The surface this binder covers is mostly β-sheet: a strand of mixed charged and hydrophobic residues near the target's N-terminus, and an arginine-rich patch on neighbouring strands. The target is a DUF6516 family protein from Halobacteria, possibly one domain of it, and the binder is an antibody Fv.

Target sequence: MALTPTDLDGYARTDVYEDETLIRVSVRQTTDTAYPSGWRYTLHYGALTPYPPETLDDGTIRRYDNAHEDTRGHDLHVAPDPDPEIIQFPGMIDLYERFWSEVPKPRFGPSDDGGESS

Starting design: VH: QVHLVQSGSELKKPGASVKVSCKASGYSLTDLFIKWVRQAPGQGLEWMGWILALNGKPAYAQGFTGRFVFSLDTSVDTAFLEISSLKTEDTGIYYCATSPPPKKPGVYTNDGYLDVWGRGTLVTVSS VL: QSVLTQPPSASGTPGQSVNISCSGSSSNDGIDAIYWYQQLPGTAPKLLIYRNNKRASGVPDRFSGSKSDTSASLAISGLRSEDEADYYCATNDISLDAILFGGGTKLTVL

This is the structural model for those sequences.
Amino acid sequence: MALTPTDLDGYARTDVYEDETLIRVSVRQTTDTAYPSGWRYTLHYGALTPYPPETLDDGTIRRYDNAHEDTRGHDLHVAPDPDPEIIQFPGMIDLYERFWSEVPKPRFGPSDDGGESS
Amino acid sequence: QVHLVQSGSELKKPGASVKVSCKASGYSLTDLFIKWVRQAPGQGLEWMGWILALNGKPAYAQGFTGRFVFSLDTSVDTAFLEISSLKTEDTGIYYCATSPPPKKPGVYTNDGYLDVWGRGTLVTVSS
Amino acid sequence: QSVLTQPPSASGTPGQSVNISCSGSSSNDGIDAIYWYQQLPGTAPKLLIYRNNKRASGVPDRFSGSKSDTSASLAISGLRSEDEADYYCATNDISLDAILFGGGTKLTVL
């Protein structure tokens, strides 16, 4: 099923894996002017228990977030570098797909939550 | 068909301890997050935190980081909530809850989807 | 800390529709995914709505949910006496690694 902006709005899920890593996703639309893109998101891949330098001190391996969009833009956090990279926002759908292409875990999304069967 | 069976009501005095049990059936506890929720008399639902059976690692909501301990005994598929140094304001119903078991082995989803609840354990603390 | 605010009570007559609101504490603390729980008197909560607008298994379609940036609403159409219960919204607050419940709304069916 094709992913739409409406599907991602208000989508939040955390999956934890046997290797004690996790994927944490939170995506929503917003009219808050602190988020000029119209989106607020966190796309996180990390460890339950940090193990630097393979993780950052908070356990992050790779995370996209825009917590400070109106001042710093869109951040990419990648271990072992504690300083985030500022990226150009490609749109919420494209960023979501990019994240999944970069992490070594099975993709999930709004269409997967109900155990869809055809 | 996960079912959560909670232990019976407890009547305690201030300063005592209580240990509430939550037994999972239908699936191994090791496949589950066990979530804990308190409800004081006449009040709303209050999030306490969770424990992941995979590694036994608890997470506590702010306000529950002291006298409240989540634990597990996977040999009997049971999660526990222990409250020490009981106070009268600890009076309430304590629920355990979880979500459906994972569709893929080794993947454990943690979200707000709580469709399996125990019936609750009433803890009454009175002097 | 984020807070979800619900009206303490709501009422309606059989056959009518009612909406129960749920709002975040501020625009900066907007609402992520919203879940709705029904608690009948003397029973454990029951999941009604997950991720804003999806019905849990076995929930009648007269229950529906919606969400905007800072608020959410549970709509109950064709109100019945058995709908008399407490209703809680909840959110999965990623920043706190927690689920936050609203204060609850007591629905009376007159």
């Amino acid at each position: 099923m094709a992913l739409t902006p409406t599907d991602l709005d208000g989508y939040a899920r955390t999956d934890v894996y046997e290797d004690e890593t996790l994927i944490r996703v939170s995506v929503r639309q917003t009219t808050d002017t602190a988020y000029p893109s119209g989106w607020r998101y966190t796309l996180h891949y990390g460890a339950l228990t940090p193990y630097p330098p393979e993780t950052l001190d908070d356990g992050t391996i790779r995370r996209y977030d825009n917590a400070h969009e109106d001042t710093r833009g869109h951040d990419l956090h990648v271990a072992p570098d504690p300083d985030p990279e500022i990226i150009q926002f490609p749109g919420m759908i494209d960023l979501y797909e990019r994240f999944w292409s970069e992490v070594p875990k099975p993709r999930f999304g709004p269409s997967d939550d109900g155990g869809e069967s055809s | 068909q996960v079912h959560l069976v909670q232990s019976g009501s407890e009547l305690k005095k201030p300063g005592a301890s209580v240990k509430v049990s939550c037994k999972a059936s239908g699936y191994s506890l090791t496949d589950l997050f066990i979530k804990w929720v308190r409800q004081a008399p006449g009040q709303g639902l209050e999030w306490m935190g969770w424990i992941l059976a995979l590694n036994g690692k608890p997470a506590y909501a702010q306000g529950f980081t002291g006298r409240f301990v989540f634990s597990l005994d996977t040999s009997v598929d049971t999660a526990f909530l222990e409250i020490s140094s009981l106070k009268t304001e600890d009076t309430g119903i304590y629920y355990c809850a979880t979500s459906p078991p994972p569709k893929k082995p080794g993947v454990y989803t943690n979200d707000g989807y709580l469709d399996v609840w125990g019936r609750g354990t009433l803890v009454t603390v009175s002097s | 800390q984020s807070v979800l605010t619900q009206p303490p009570s709501a009422s309606g007559t059989p056959g009518q529709s009612v909406n129960i609101s749920c709002s975040g504490s501020s625009s900066n603390d907007g609402i992520d995914a919203i879940y709705w729980y029904q608690q009948l008197p003397g029973t454990a909560p029951k999941l009604l709505i997950y991720r804003n607008n999806k019905r849990a298994s076995g929930v009648p379609d007269r229950f529906s949910g919606s969400k905007s940036d800072t608020s959410a609403s549970l709509a109950i159409s064709g109100l019945r006496s058995e709908d008399e219960a407490d209703y809680y919204c909840a959110t999965n607050d990623i920043s706190l690694d927690a689920i936050l419940f609203g204060g609850g709304t007591k629905l009376t069916v007159l």

Every structure and effect on binding here is computed by a model, and none is measured. Numbering is sequential along each chain, not an antibody scheme. Binder residues carry VH or VL, and all others are the target's.

At the start, CDR-H3 pairs backbone to backbone with target Thr14, Val16 and Glu18, while VL forms salt bridges with Arg24, Arg28 and Asp113. Each candidate is compared with the baseline, the best design so far.

## Candidate 1: CDR-H2

What happens when VH L52N and L54F replace two leucines with a polar and an aromatic residue?

Result: The pair is predicted to be severely damaging. VH Leu52 lay against target Val16, and VH Leu54 against Glu18. Asparagine would cover a valine poorly, but the model cannot place this candidate reliably, so the cause is uncertain.

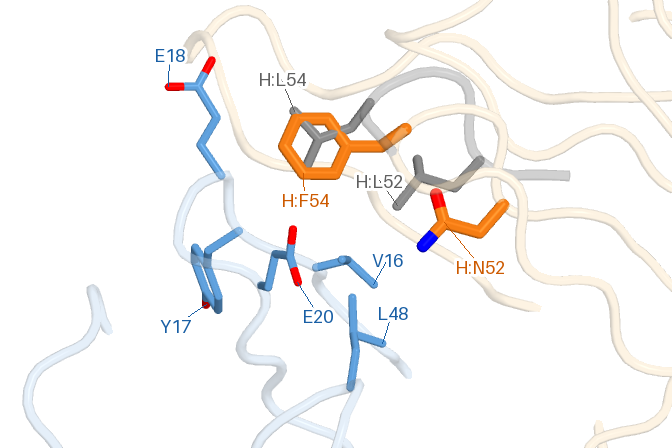
VH L52N and L54F near target Val16 and Glu18, with old side chains gray, new ones orange and target residues blue. These views use one predicted model apiece and draw its polar contacts as dashes; some don't hold up in repeat predictions, and the text doesn't count them.

## Candidate 2: Both CDR3 loops

How does the design respond to VH T109I with VL D97G?

Result: It ranks far lower. VH Thr109 hydrogen-bonded to target Arg13 and Asp15, and VL Asp97 formed the salt bridge with Arg24. Neither replacement has a side chain capable of those bonds, a plausible reason why no dependable binding mode emerges.

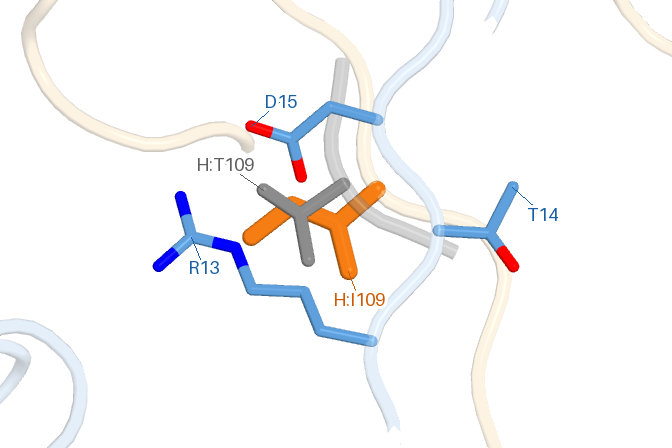
VH T109I beside target Arg13, Thr14 and Asp15.

## Candidate 3: Around CDR-L2

What if VL Y50E and R51L make this region more acidic?

Result: The mutations are expected to hurt. VL Arg51 rested against target Tyr11 and Pro110, hydrogen-bonded to the Pro110 backbone and paired with Asp113. Leucine, shorter and uncharged, only grazes Gly10, and the bond from VH Thr109 to Arg13 also goes. Framework residue VL Tyr50 had little contact to lose, so the arginine is probably the greater loss.

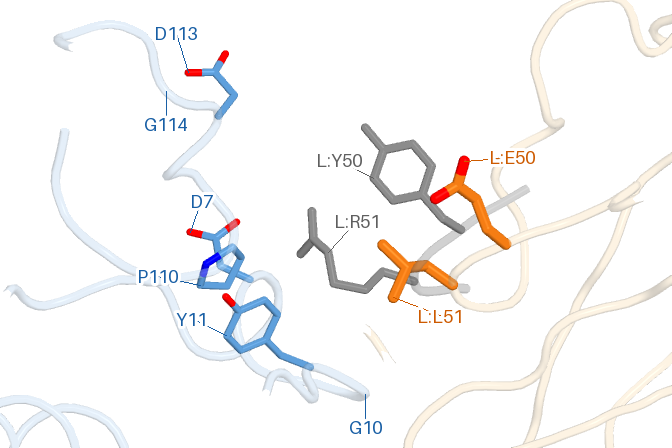
VL Y50E and R51L near target Tyr11, Pro110 and Asp113.

## Candidate 4: Charges in CDR-H3

How do VH P102D and Y108R fare together?

Result: They are predicted to be advantageous, and both enter the baseline. VH Arg108 keeps the tyrosine's backbone bond and packing with target Val16, but meets Glu18 with a salt bridge in place of a hydrogen bond. VH Lys104 and VL Asn92 gain bonds to the target backbone. VH position 102 makes no lasting contact either way, so the charge pairing is the likelier explanation, though it is not tested alone.

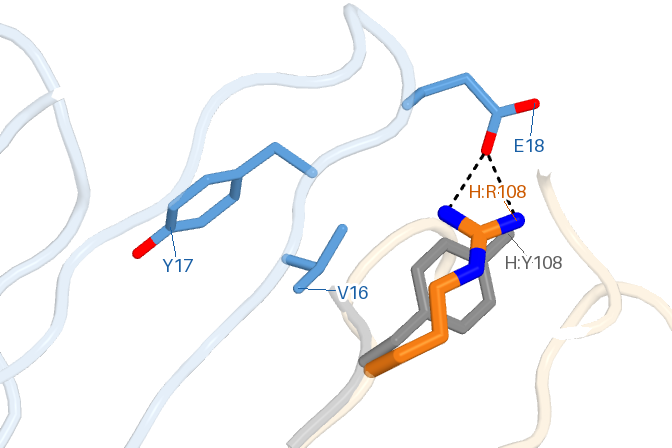
VH Y108R beside target Val16, Tyr17 and Glu18.

## Candidate 5: Neighbours in CDR-H3

What comes of combining VH T109I with N110G?

Result: Predicted binding weakens sharply. VH Gly110 keeps the backbone bond to target Thr14, but VH Ile109 leaves Arg13 and Asp15 for Thr14 and Val16. VH Val107 comes away from Asp15 and Tyr17, and VH Gly106 loses its bond to Glu18. The loop appears to slip along the strand, perhaps because the threonine's hydroxyl is gone or because glycine loosens the backbone.

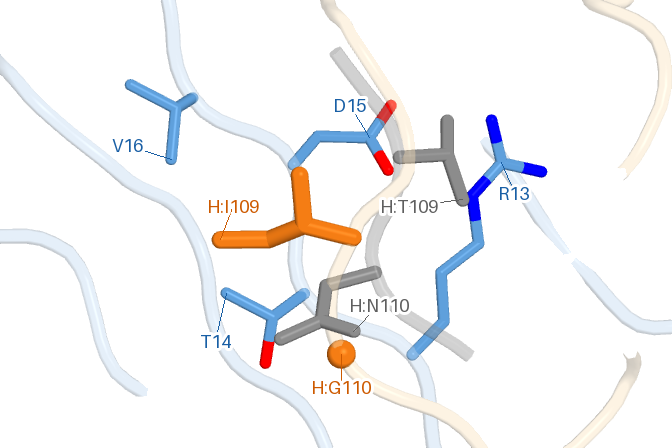
VH T109I and N110G along target Arg13 to Val16.

## Candidate 6: Later in CDR-H3

What do VH N110D and Y113A do?

Result: This candidate ranks higher, and both mutations are carried forward. VH Asp110 retains the backbone bond to target Thr14, while VH Ala113 gives up the tyrosine's contact with Gly114. VL Asp69 gains hydrogen bonds to Thr31, but VL bonds to Gly10 and Ala12 disappear. These exchanges do not clearly explain the gain.

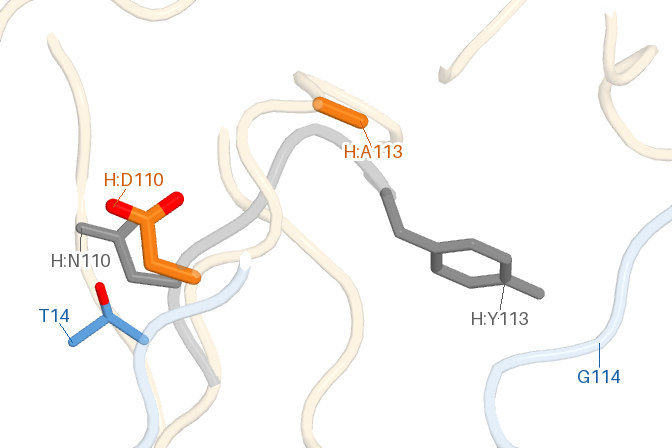
VH N110D and Y113A with target Thr14 and Gly114.

## Candidate 7: CDR-H1 and CDR-L1

How does the model judge VH F33M with VL A33Y?

Result: It finds the design much less likely to bind. VH Met33 still touches target Val16, as the phenylalanine did. VL Ala33 sat against Gly10, whereas the tyrosine bonds to the Asp7 and Gly10 backbones and leans on Tyr11. Meanwhile VL Arg51 loses Tyr11 and VL Asp69 loses Thr31. The added bulk may displace its neighbours, or flexible methionine may cover Val16 less well.

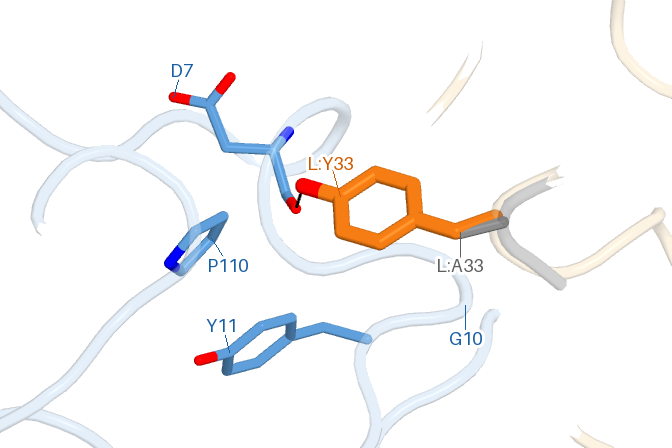
VL A33Y near target Asp7, Gly10 and Tyr11, with the old binder laid onto the new pose.

## Candidate 8: Larger VH side chains

What is the effect of VH N55F and T109R?

Result: They are expected to hurt badly. In CDR-H2, VH Asn55 only brushed target Glu20 and Leu48, while phenylalanine presses against both, plus Val16 and Glu18. VH Arg109 loses the hydrogen bond to Asp15 and lies against Arg13. Like charges there, or a ring covering acidic groups, could outweigh the extra packing.

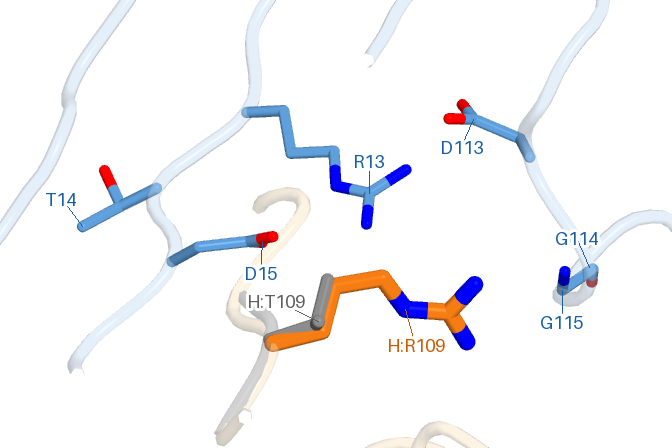
VH T109R beside target Arg13 and Asp15.

## Candidate 9: An aromatic and an acid

Where do VH K104Y and T109D leave the design?

Result: It ranks far below the baseline. VH Tyr104 loses the lysine's faint contact with target Pro106 and Arg107, and VH Asp109 only skims Thr14 and Asp15. The salt bridge from VH Arg108 to Glu18 and the bond from VH Asp110 to Thr14 both vanish. Repulsion from Asp15 may push the loop away.

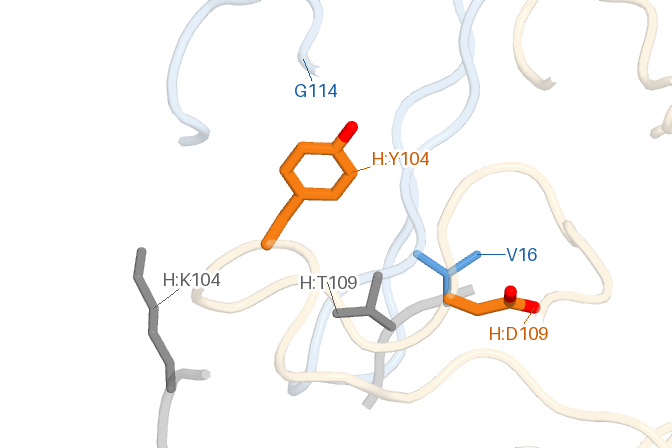
VH T109D and K104Y with target Val16 and Gly114, the old binder laid onto the new pose.

## Candidate 10: Two aspartates

What follows from VH D110L and, in CDR-L1, VL D29E?

Result: The combination is predicted to be very damaging. VH Leu110 preserves the backbone bond to target Thr14. VL Asp29 formed salt bridges with Arg28 and Arg40, but glutamate scarcely reaches Arg40, and VL Asp69 lets go of Thr31. The charge at VL position 29 is unchanged, so its placement may matter, although the leucine could also contribute.

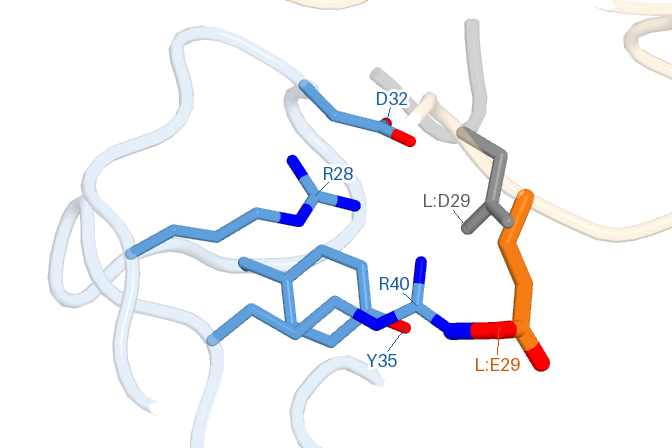
VL D29E near target Arg28, Asp32 and Arg40.

## Candidate 11: A proline and a tyrosine

What happens with VH K103P and VL D32Y?

Result: They are predicted to strengthen binding, and both join the baseline. VL Tyr32 trades the aspartate's salt bridge for packing against target Arg28, and the bonds from VL Asp69 to Thr31 are lost. Aromatic rings can sit favorably against arginine, which may explain the gain. VH Pro103, like the lysine, has no persistent contact, but could help by stiffening CDR-H3.

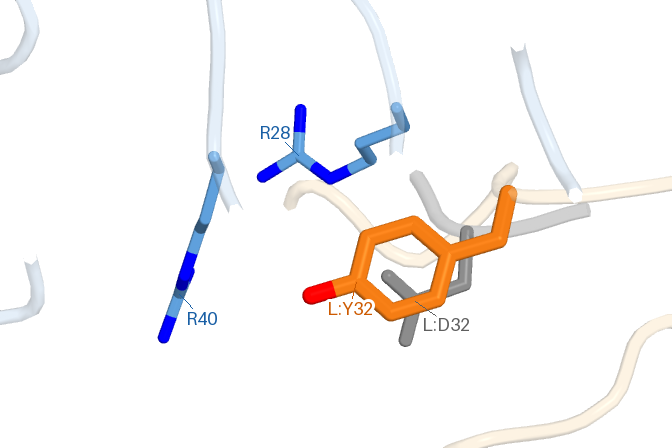
VL D32Y with target Arg28 and Arg40.

## Candidate 12: Hydrophobic replacements

How do VH N55M and VL D29W compare with the baseline?

Result: By the model, binding becomes far less likely. VH Met55 settles against target Leu48. VL Trp29 makes a backbone hydrogen bond with Arg28 but cannot keep the aspartate's salt bridge to Arg40. The binder shifts, and VL Tyr32 leaves Arg28. That lost bridge may have helped position VL, despite the nearby like charge of target Asp32.

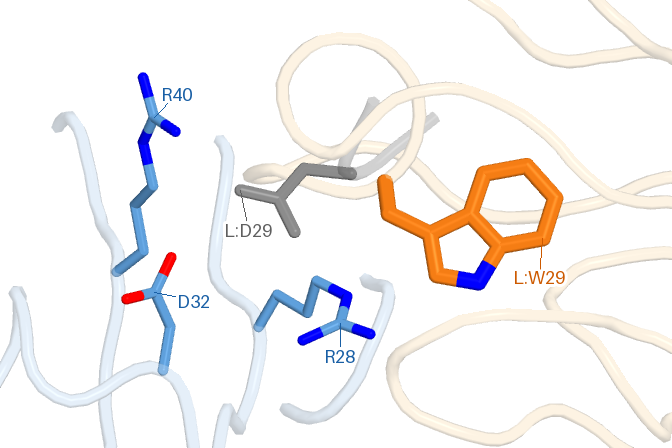
VL D29W near target Arg28, Asp32 and Arg40.

## Candidate 13: Both CDR2 loops

What if VH L52H and VL R51Y introduce rings?

Result: The ranking drops steeply. VH Leu52 covered target Val16, and VL Arg51 engaged Tyr11 and Pro110. The new complex is too uncertain for its contacts to be read, though the outcome agrees with earlier candidates that replaced either residue.

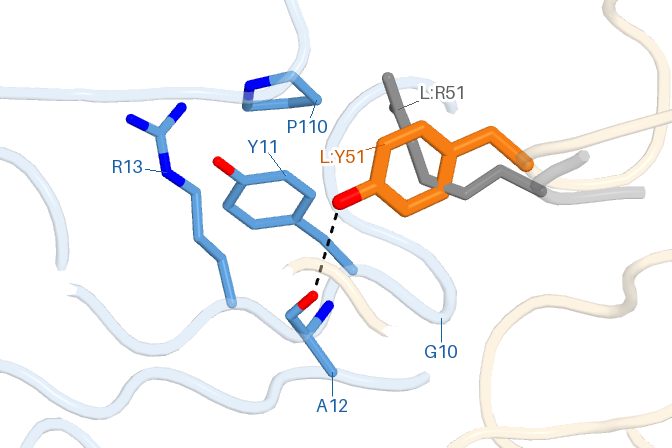
VL R51Y near target Tyr11 and Pro110.

## Candidate 14: Adjacent CDR-L1 residues

How does enlarging both, with VL Y32W and A33H, turn out?

Result: It is predicted to weaken binding greatly. VL Trp32 spreads from target Arg28 onto Ser26, Arg40 and Tyr41. VL His33 bonds to the backbone of Gly10, which alanine hardly touched, and contacts Ala12. However, VH Arg108 loses its packing with Val16, suggesting that bulk in CDR-L1 disturbs the fit of CDR-H3.

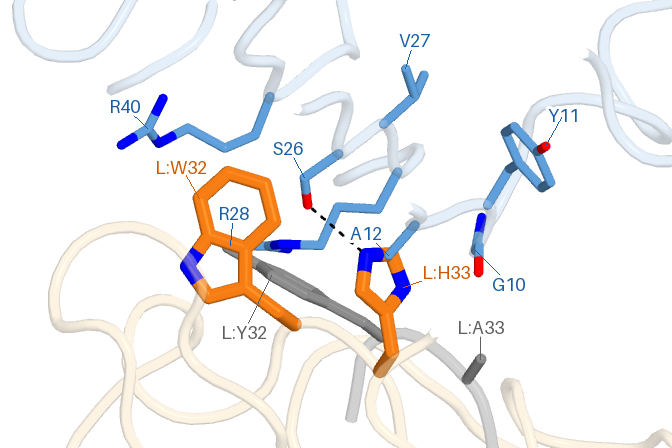
VL Y32W and A33H near target Gly10, Ala12, Arg28 and Arg40.

## What the predictions favor

Candidate 11 is the best design overall. It ranks far above the start, with a confidently modelled interface, and carries VH P102D, K103P, Y108R, N110D and Y113A, plus VL D32Y.

Final design: VH: QVHLVQSGSELKKPGASVKVSCKASGYSLTDLFIKWVRQAPGQGLEWMGWILALNGKPAYAQGFTGRFVFSLDTSVDTAFLEISSLKTEDTGIYYCATSPPDPKPGVRTDDGALDVWGRGTLVTVSS VL: QSVLTQPPSASGTPGQSVNISCSGSSSNDGIYAIYWYQQLPGTAPKLLIYRNNKRASGVPDRFSGSKSDTSASLAISGLRSEDEADYYCATNDISLDAILFGGGTKLTVL

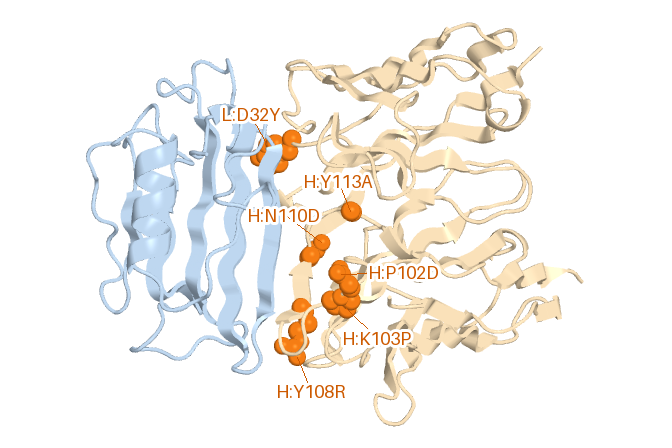
The final complex, with the target pale blue, the binder pale orange and side chains that differ from the start as orange spheres.

Mutations always came in pairs, so single-position preferences are inferences. Along the strand, the predictions favor CDR-H3 backbone pairing with target Thr14 and Val16, arginine at VH 108 facing Glu18, and aspartate at VH 110. Small, neutral VH Thr109 suits the site by Arg13 and Asp15, where every candidate with isoleucine, arginine or aspartate ranks far lower. Hydrophobic VH Phe33 and Leu52 cover Val16.

In VL, they favor Arg51 against target Tyr11 and Pro110, Tyr32 against Arg28, and short acidic side chains, Asp29 and Asp97, facing Arg40 and Arg24. They discourage bulk at VL 33, tryptophan at VL 29 or 32, and large hydrophobic residues at VH 55. Added contacts there repeatedly accompany weaker predicted binding, so preserving the existing fit appears to matter more than covering extra surface.